Engineer: Which surface of the bacterial large ribosomal subunit protein uL22 does this minibinder cover?

The target is: MEEKVQSRPKRSILHRTRKQEEASRPVIEARAVARYVRISPFKARAVINAIRGKSVTEAQAILQFSSKKAARIILKVLNSAIANAQNNHGLNPESLYVSQCYVDEGPRLKRLWPRGRGRADILLKRMSHITVVVRDKSKERELSQ

The starting binder is: DEEVVEFTDEEMIFINLEDMEDDVEMIMEYIKEGDNEQAYQYLAEFVENFEDIAELIEDLEEQ

The predicted pose of the binder on its target:
């Protein structure tokens, strides 16, 4: 019957509109990673744990004034995550916080360390993969409704 | 949406030097506490950092 044909376009239009809105949903997080960094995962974790859950402003202050040596590495990763959020997704740095951060152990390489007099020791070279994720707290609250 | 961060050879030299300084401090503290196993672990990290610096310096000499 002709009535059935007329009702189909309305439902199809509604599905397209909903799908377009879902595809245009704003990105509220950004991440940065440094892979194969020549630093002990143990030392890197000690520093990165201090910034988890902090606002990016507070995390930057913690890292900038830290006496810990890994802070330079983690600060660069954090700043790159902030720049990613700002430049690529238009997020406001004043609303960002460290939602996730962690250090993964990278591959280990066996190295011969010359001891002199024809001797060499085998040493394990440790590496780390460092990840920092920031999220927009304001937009996170809006999307949870 | 992942940004990849890289470090220059100069940045890594500074980081490794600072890490070696911390390694010495930790070695001394663990020796005072009598924990030779932990002291040895930091000594191994010190040697690793030294080798990394040597490799980075060789890279700079190619210029």
């Amino acid at each position: 019957m002709e009535e059935k044909v007329q009702s189909r376009p309305k439902r199809s239009i509604l599905h397209r509109t909903r799908k377009q809105e879902e595809a245009s949903r704003p990105v509220i997080e950004a991440r940065a990673v440094a892979r194969y960094v020549r630093i002990s995962p143990f030392k890197a974790r000690a520093v990165i744990n201090a910034i988890r859950g902090k606002s990016v402003t507070e995390a930057q202050a913690i890292l900038q004034f830290s006496s810990k040596k890994a802070a330079r590495i983690i600060l660069k990763v954090l700043n790159s995550a902030i720049a990613n959020a700002q430049n690529n997704h238009g997020l406001n740095p004043e609303s960002l916080y460290v939602s996730q951060c962690y250090v993964d152990e990278g591959p280990r390489l066996k190295r011969l360390w010359p001891r002199g007099r024809g001797r060499a020791d085998i040493l394990l070279k440790r590496m780390s993969h460092i990840t920092v994720v920031v999220r927009d707290k304001s937009k996170e609250r809006e999307l949870s409704q | 949406d992942e940004e990849v961060v890289e470090f220059t050879d100069e940045e890594m030299i500074f980081i490794n030097l600072e890490d070696m300084e911390d390694d010495v401090e930790m070695i001394m503290e663990y020796i005072k506490e009598g924990d030779n196993e932990q002291a040895y672990q930091y000594l191994a990290e010190f040697v690793e950092n030294f080798e990394d610096i040597a490799e980075l310096i060789e890279d700079l000499e190619e210029q």

Analyst: A face rich in lysine and arginine. The binder's short strand pairs with the target's strand at R31 and V33. Its first helix lies by the target's R72, I73 and K76, and its second reaches R38, K43, R111, W113 and K125. All structures and binding changes here are computed, and none is confirmed by measurement.

Engineer: What would you expect D19E, in the first helix, to do to binding?

Analyst: Probably strengthen it. D19 forms a salt bridge with the target's K43, whereas the longer glutamate rests against K69 and hydrogen-bonds to its backbone. The binder's E48 takes over K43 and D22 bonds to the target's S67, though D52 loses its bridge to R38. This design becomes the reference, the best so far, on which further replacements are made.

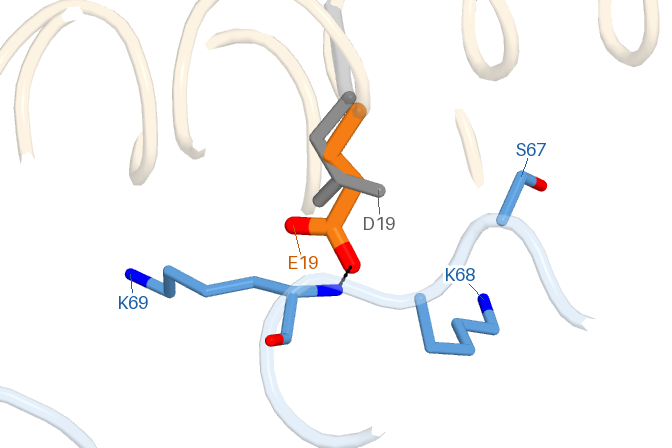
D19E near the target's S67, K68 and K69, with the old binder overlaid on the new pose, the old side chain gray, the new orange and target residues blue. Throughout, dashed lines are the polar contacts of just the one model drawn; the text follows the consensus of the predictions, so the two can differ.

Engineer: What is the net effect of E51P, in the second helix?

Analyst: A large predicted loss. E51 lies against the target's W113 and pairs with K125, but with proline no reliable bound arrangement emerges. Proline removes the charge and lacks a backbone NH, so it may also disrupt the helix.

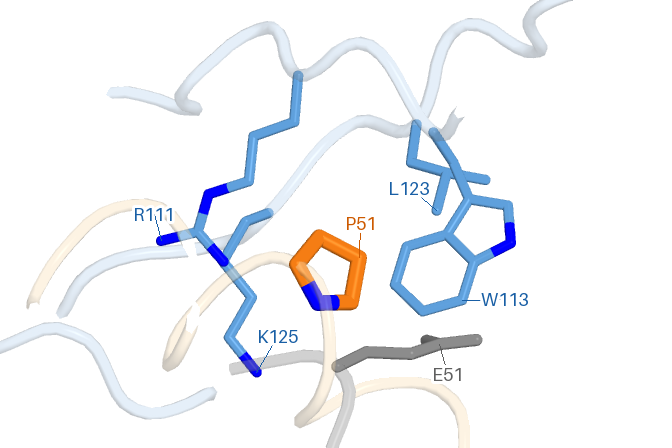
E51P with the target's R111, W113, L123 and K125.

Engineer: Can N49W, on the same helix, be regarded as beneficial?

Analyst: No, it is predicted to be highly detrimental. N49 hydrogen-bonds to the target's K69, and the tryptophan design cannot be placed with confidence. The bulky ring plausibly doesn't fit this polar spot.

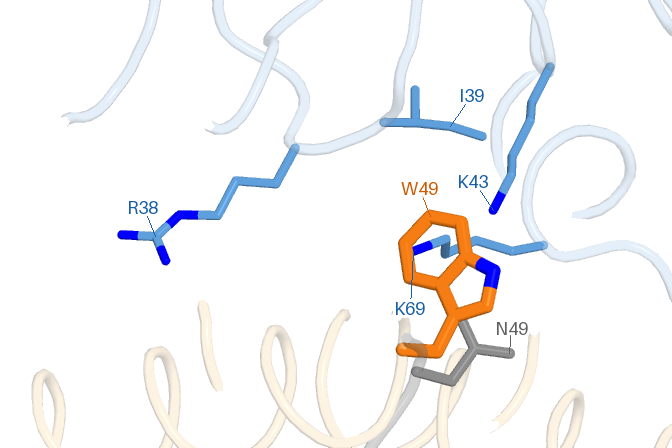
N49W overlaid on the earlier pose, with the target's R38, I39, K43 and K69.

Engineer: How does E48L affect the bound state?

Analyst: Its predicted stability is about the same. E48 gives up its bridge to the target's K43, and leucine nestles against R111, L123 and K125. The binder's E19 picks up K43, while D22, E51 and D52 each lose a contact. These trades seem to cancel, and the reference keeps E48.

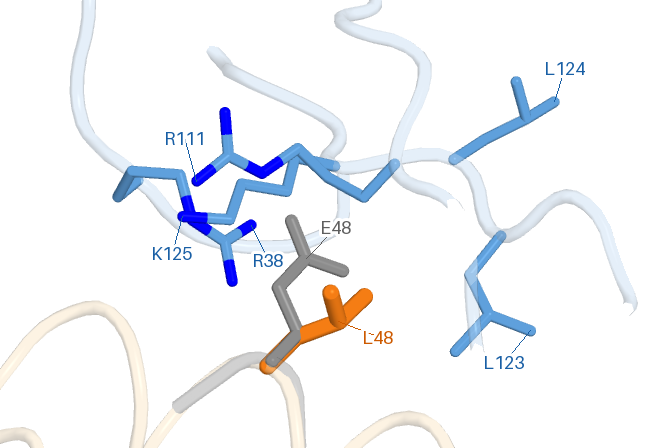
E48L, with the old binder overlaid on the new pose, near the target's R38, R111, L123, L124 and K125.

Engineer: Can V5A, in the strand, out-bind the reference?

Analyst: No, it is predicted to fall far short. V5 pairs its backbone with the target's V33 and touches V33, A34, K76 and V77. With alanine, the binder's placement is uncertain. Valine's branched side chain probably both fills this space and favors the strand shape.

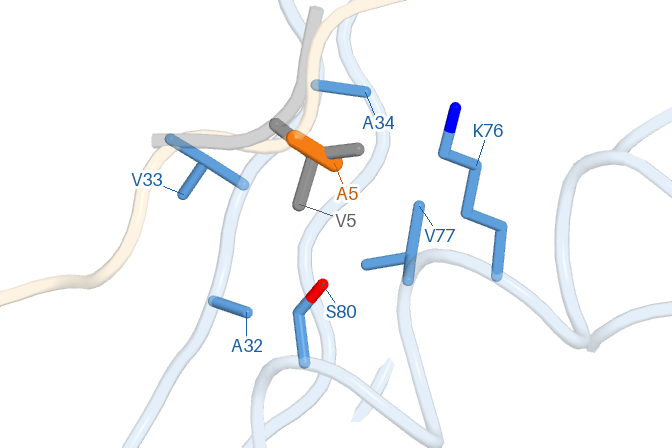
V5A with the target's A32, V33, A34, K76, V77 and S80.

Engineer: Any binding benefit from E55D, late in the second helix?

Analyst: Yes, a predicted benefit. E55 bridges to the target's R38 and R111, while aspartate keeps only R111. However, the binder's A54 now meets W113, and D59 pairs with R111. The shorter acid may let the helix sit more snugly. E55D joins D19E in the reference.

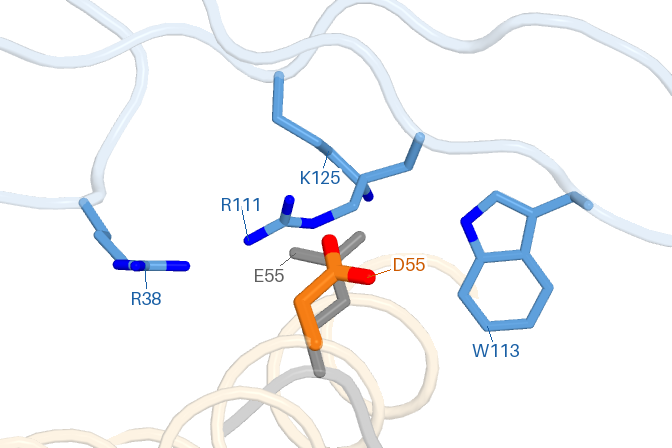
E55D with the target's R38, R111, W113 and K125.

Engineer: What should E19N do to binding strength?

Analyst: Probably weaken it. Asparagine still touches the target's K69, but loses K68 and moves its hydrogen bond from the backbone of K69 to that of S67. The binder's D1, D22 and E45 also lose polar contacts. Since aspartate and asparagine both trail glutamate here, reach seems to matter. E19 stays.

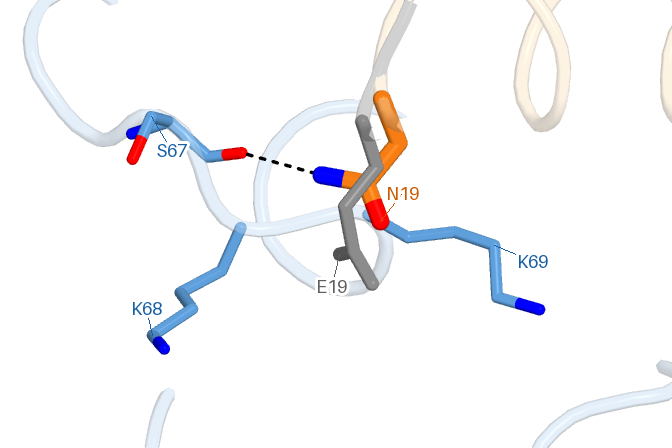
E19N with the target's S67, K68 and K69.

Engineer: What is the net effect of I15D, in the first helix?

Analyst: A large loss in predicted binding. Both side chains lie against the target's K69 and R72, so the contacts alone don't explain it. Isoleucine may suit the greasy stems of those residues, whereas aspartate would be partly buried without forming a salt bridge.

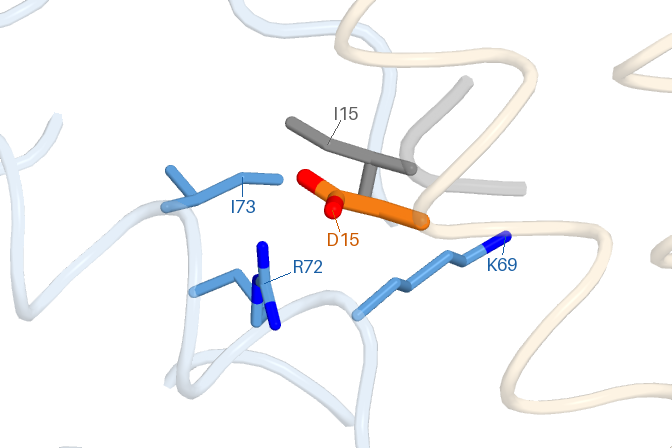
I15D with the target's K69, R72 and I73.

Engineer: Is L56F, in the second helix, beneficial for engaging the target?

Analyst: No, it is expected to be very harmful. L56 leans on the target's R38, but phenylalanine finds no lasting partner. The binder's D1 also loses H89, and E19 loses K68. The rigid ring may be unable to sit where leucine does.

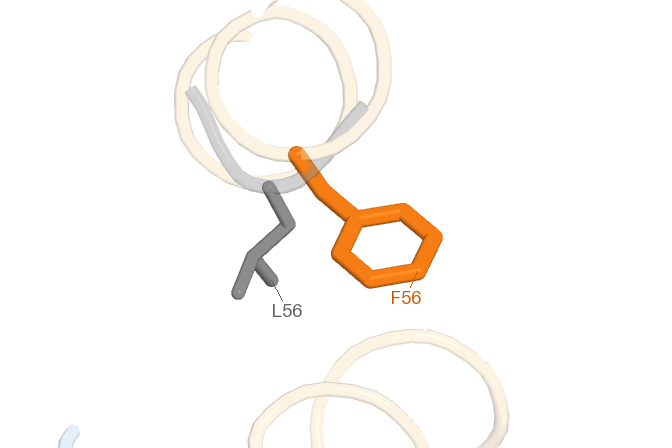
L56F with the old binder overlaid on the new pose and no target residue near enough to draw.

Engineer: How would you characterise the impact of V5E on the bound state?

Analyst: It is severely destabilised in the prediction. Valine's strand pairing and its fit against the target's A34, K76 and V77 give way to no dependable arrangement. Taken with alanine, this suggests the position needs nonpolar bulk, even with a lysine nearby.

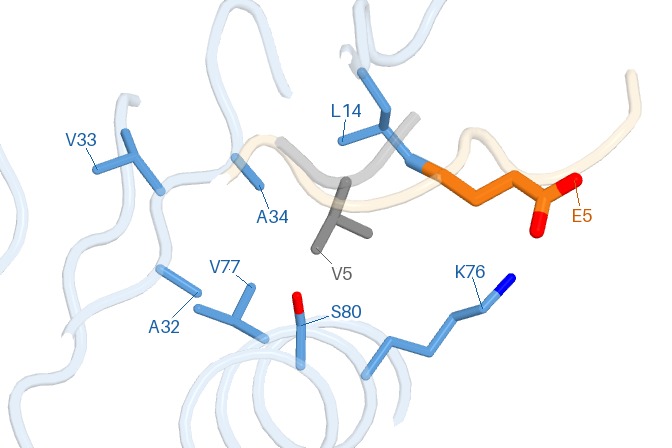
V5E with the target's L14, A32, V33, A34, K76, V77 and S80.

Engineer: Can D52R, in the second helix, out-bind the reference?

Analyst: No, its predicted binding is far weaker. D52 forms salt bridges with the target's K69 and K125. Arginine instead touches R38, I39 and S40 and bonds to the backbone of R126, close to that residue's positive charge. The first helix gains contacts, but apparently too little to offset the lost bridges and the repulsion.

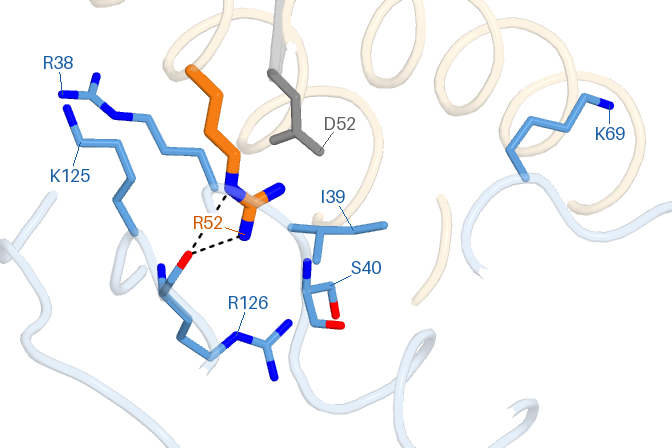
D52R with the target's R38, I39, S40, K69, K125 and R126.

Engineer: Any benefit from E51L?

Analyst: None, it's a predicted liability. Leucine rests on the target's W113 just as glutamate does, while the binder's E45 switches from K43 to K68 and D1 loses H89. Leucine and proline both remove an acid from a basic neighborhood, which may account for part of each loss.

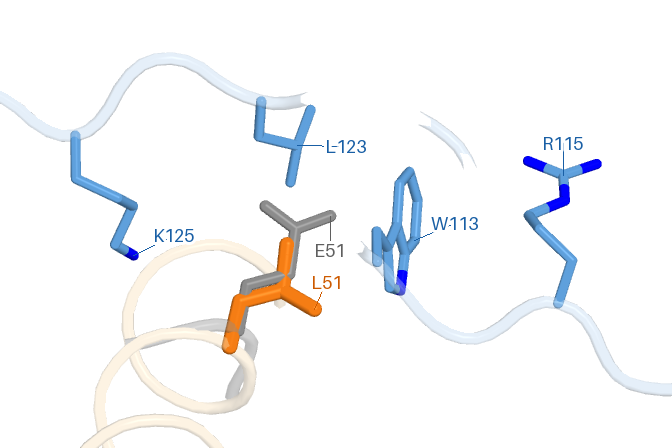
E51L with the target's W113, R115, L123 and K125.

Engineer: What would you expect from E48D?

Analyst: Probably little change in binding. Aspartate keeps the bridge to the target's K43 and adds R38 and K125, but the binder's F7 loses A34 and V37, and M12 loses I73. Extra charge pairs seem to be offset by lost nonpolar contact, and E48 stays.

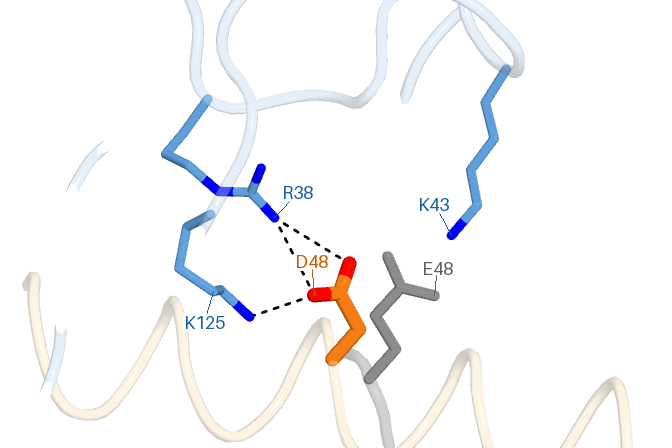
E48D with the target's R38, K43 and K125.

Engineer: And the net effect of E11K, in the first helix?

Analyst: A large computed loss. E11 pairs with the target's K76, while lysine has no stable partner. The binder's V5 and E6 lose K76 too, so reversing the charge may loosen the neighboring strand as well.

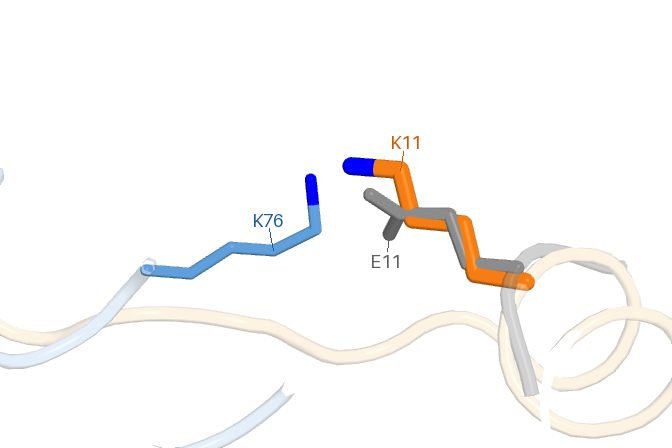
E11K with the target's K76.

Engineer: Can D22S, further along that helix, be regarded as beneficial?

Analyst: Yes, it is predicted to help. Serine keeps the hydrogen bond to the target's S67 without otherwise pressing against it. The contacts don't explain the gain, though a small neutral group may be easier to accommodate than a charge. D22S enters the reference.

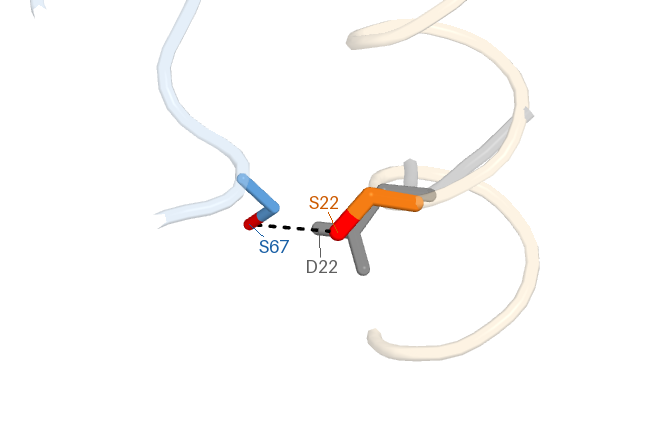
D22S with the target's S67.

Engineer: What does V4D, in the strand, do to the bound state?

Analyst: It leaves the modelled stability essentially unaltered. V4 only grazes the target's V33 and R35, and aspartate forms a salt bridge with R35. That pair is probably too exposed to add much. V4 is retained.

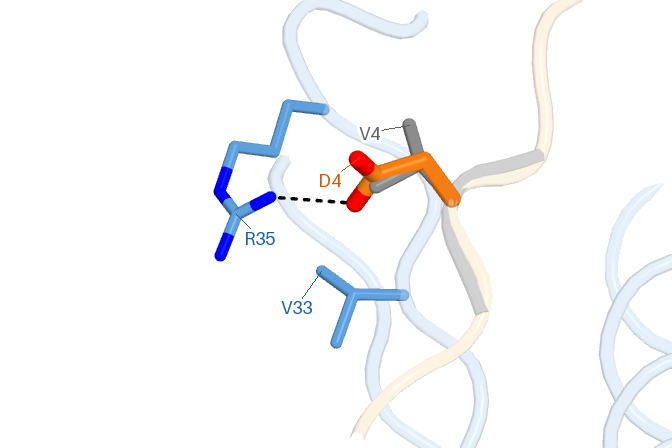
V4D with the target's V33 and R35.

Engineer: Can F50N, in the second helix, out-bind the reference?

Analyst: No, they roughly tie in the prediction. F50 touches the target's W113, asparagine makes no persistent contact, and the binder's E51 loses its bridge to K125. The ring contact seems dispensable, but the reference keeps F50.

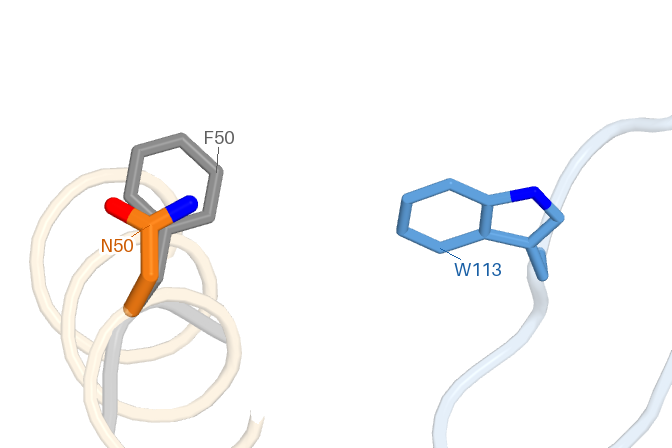
F50N with the target's W113.

Engineer: Any binding benefit from E3D, in the strand?

Analyst: No real benefit or harm is predicted. Aspartate preserves the backbone pairing with the target's R31 and V33, still touches A32 and N84, and adds a hydrogen bond to S80. The backbone probably does most of the work here. E3 stays.

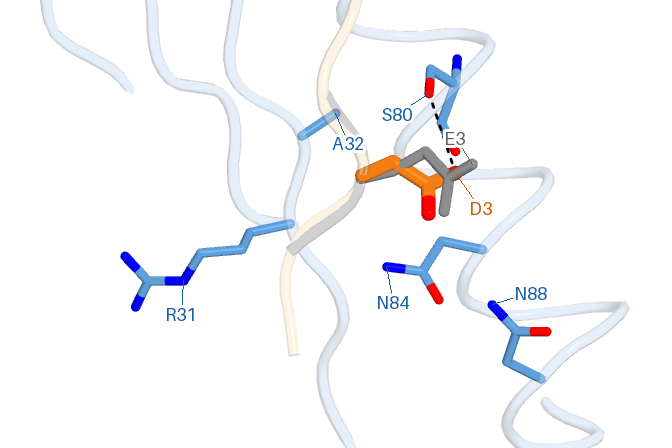
E3D with the target's R31, A32, S80, N84 and N88.

Engineer: Which design comes out best overall?

Analyst: D19E/D22S/E55D, which is predicted to bind far better than the starting design and has a confidently modelled interface.

Its sequence is: DEEVVEFTDEEMIFINLEEMESDVEMIMEYIKEGDNEQAYQYLAEFVENFEDIADLIEDLEEQ

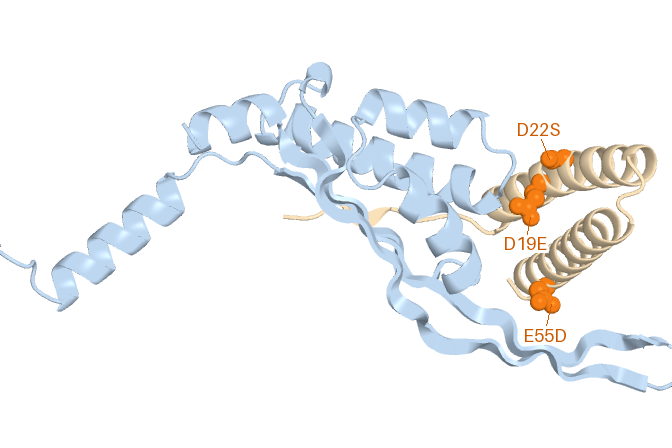
The whole final complex, with the target pale blue, the binder pale orange and side chains that differ from the start as orange spheres.

Engineer: So what does this target want from a binder?

Analyst: The predictions favor a strand paired with the target's R31 and V33, with the binder's V5 tucked against A34, K76 and V77. They favor nonpolar side chains at binder positions 15, against K69, R72 and I73, and 56, where leucine meets R38.

Around these, they favor acids facing basic residues: the binder's E11 at K76, D52 at K69 and K125, and E51 at W113 and K125. Size matters too, with the longer E19 reaching K69, the shorter D55 beside R111, a small S22 at S67 and a compact, polar N49 at K69. Binder positions 3, 4, 48 and 50 tolerate the replacements tried, and extra salt bridges at 4 or 48 bring no clear predicted gain.

The predictions argue against positive charges at binder positions 11 and 52, acids at 5 and 15, alanine at 5, proline or leucine at 51, and bulky rings at 49 and 56.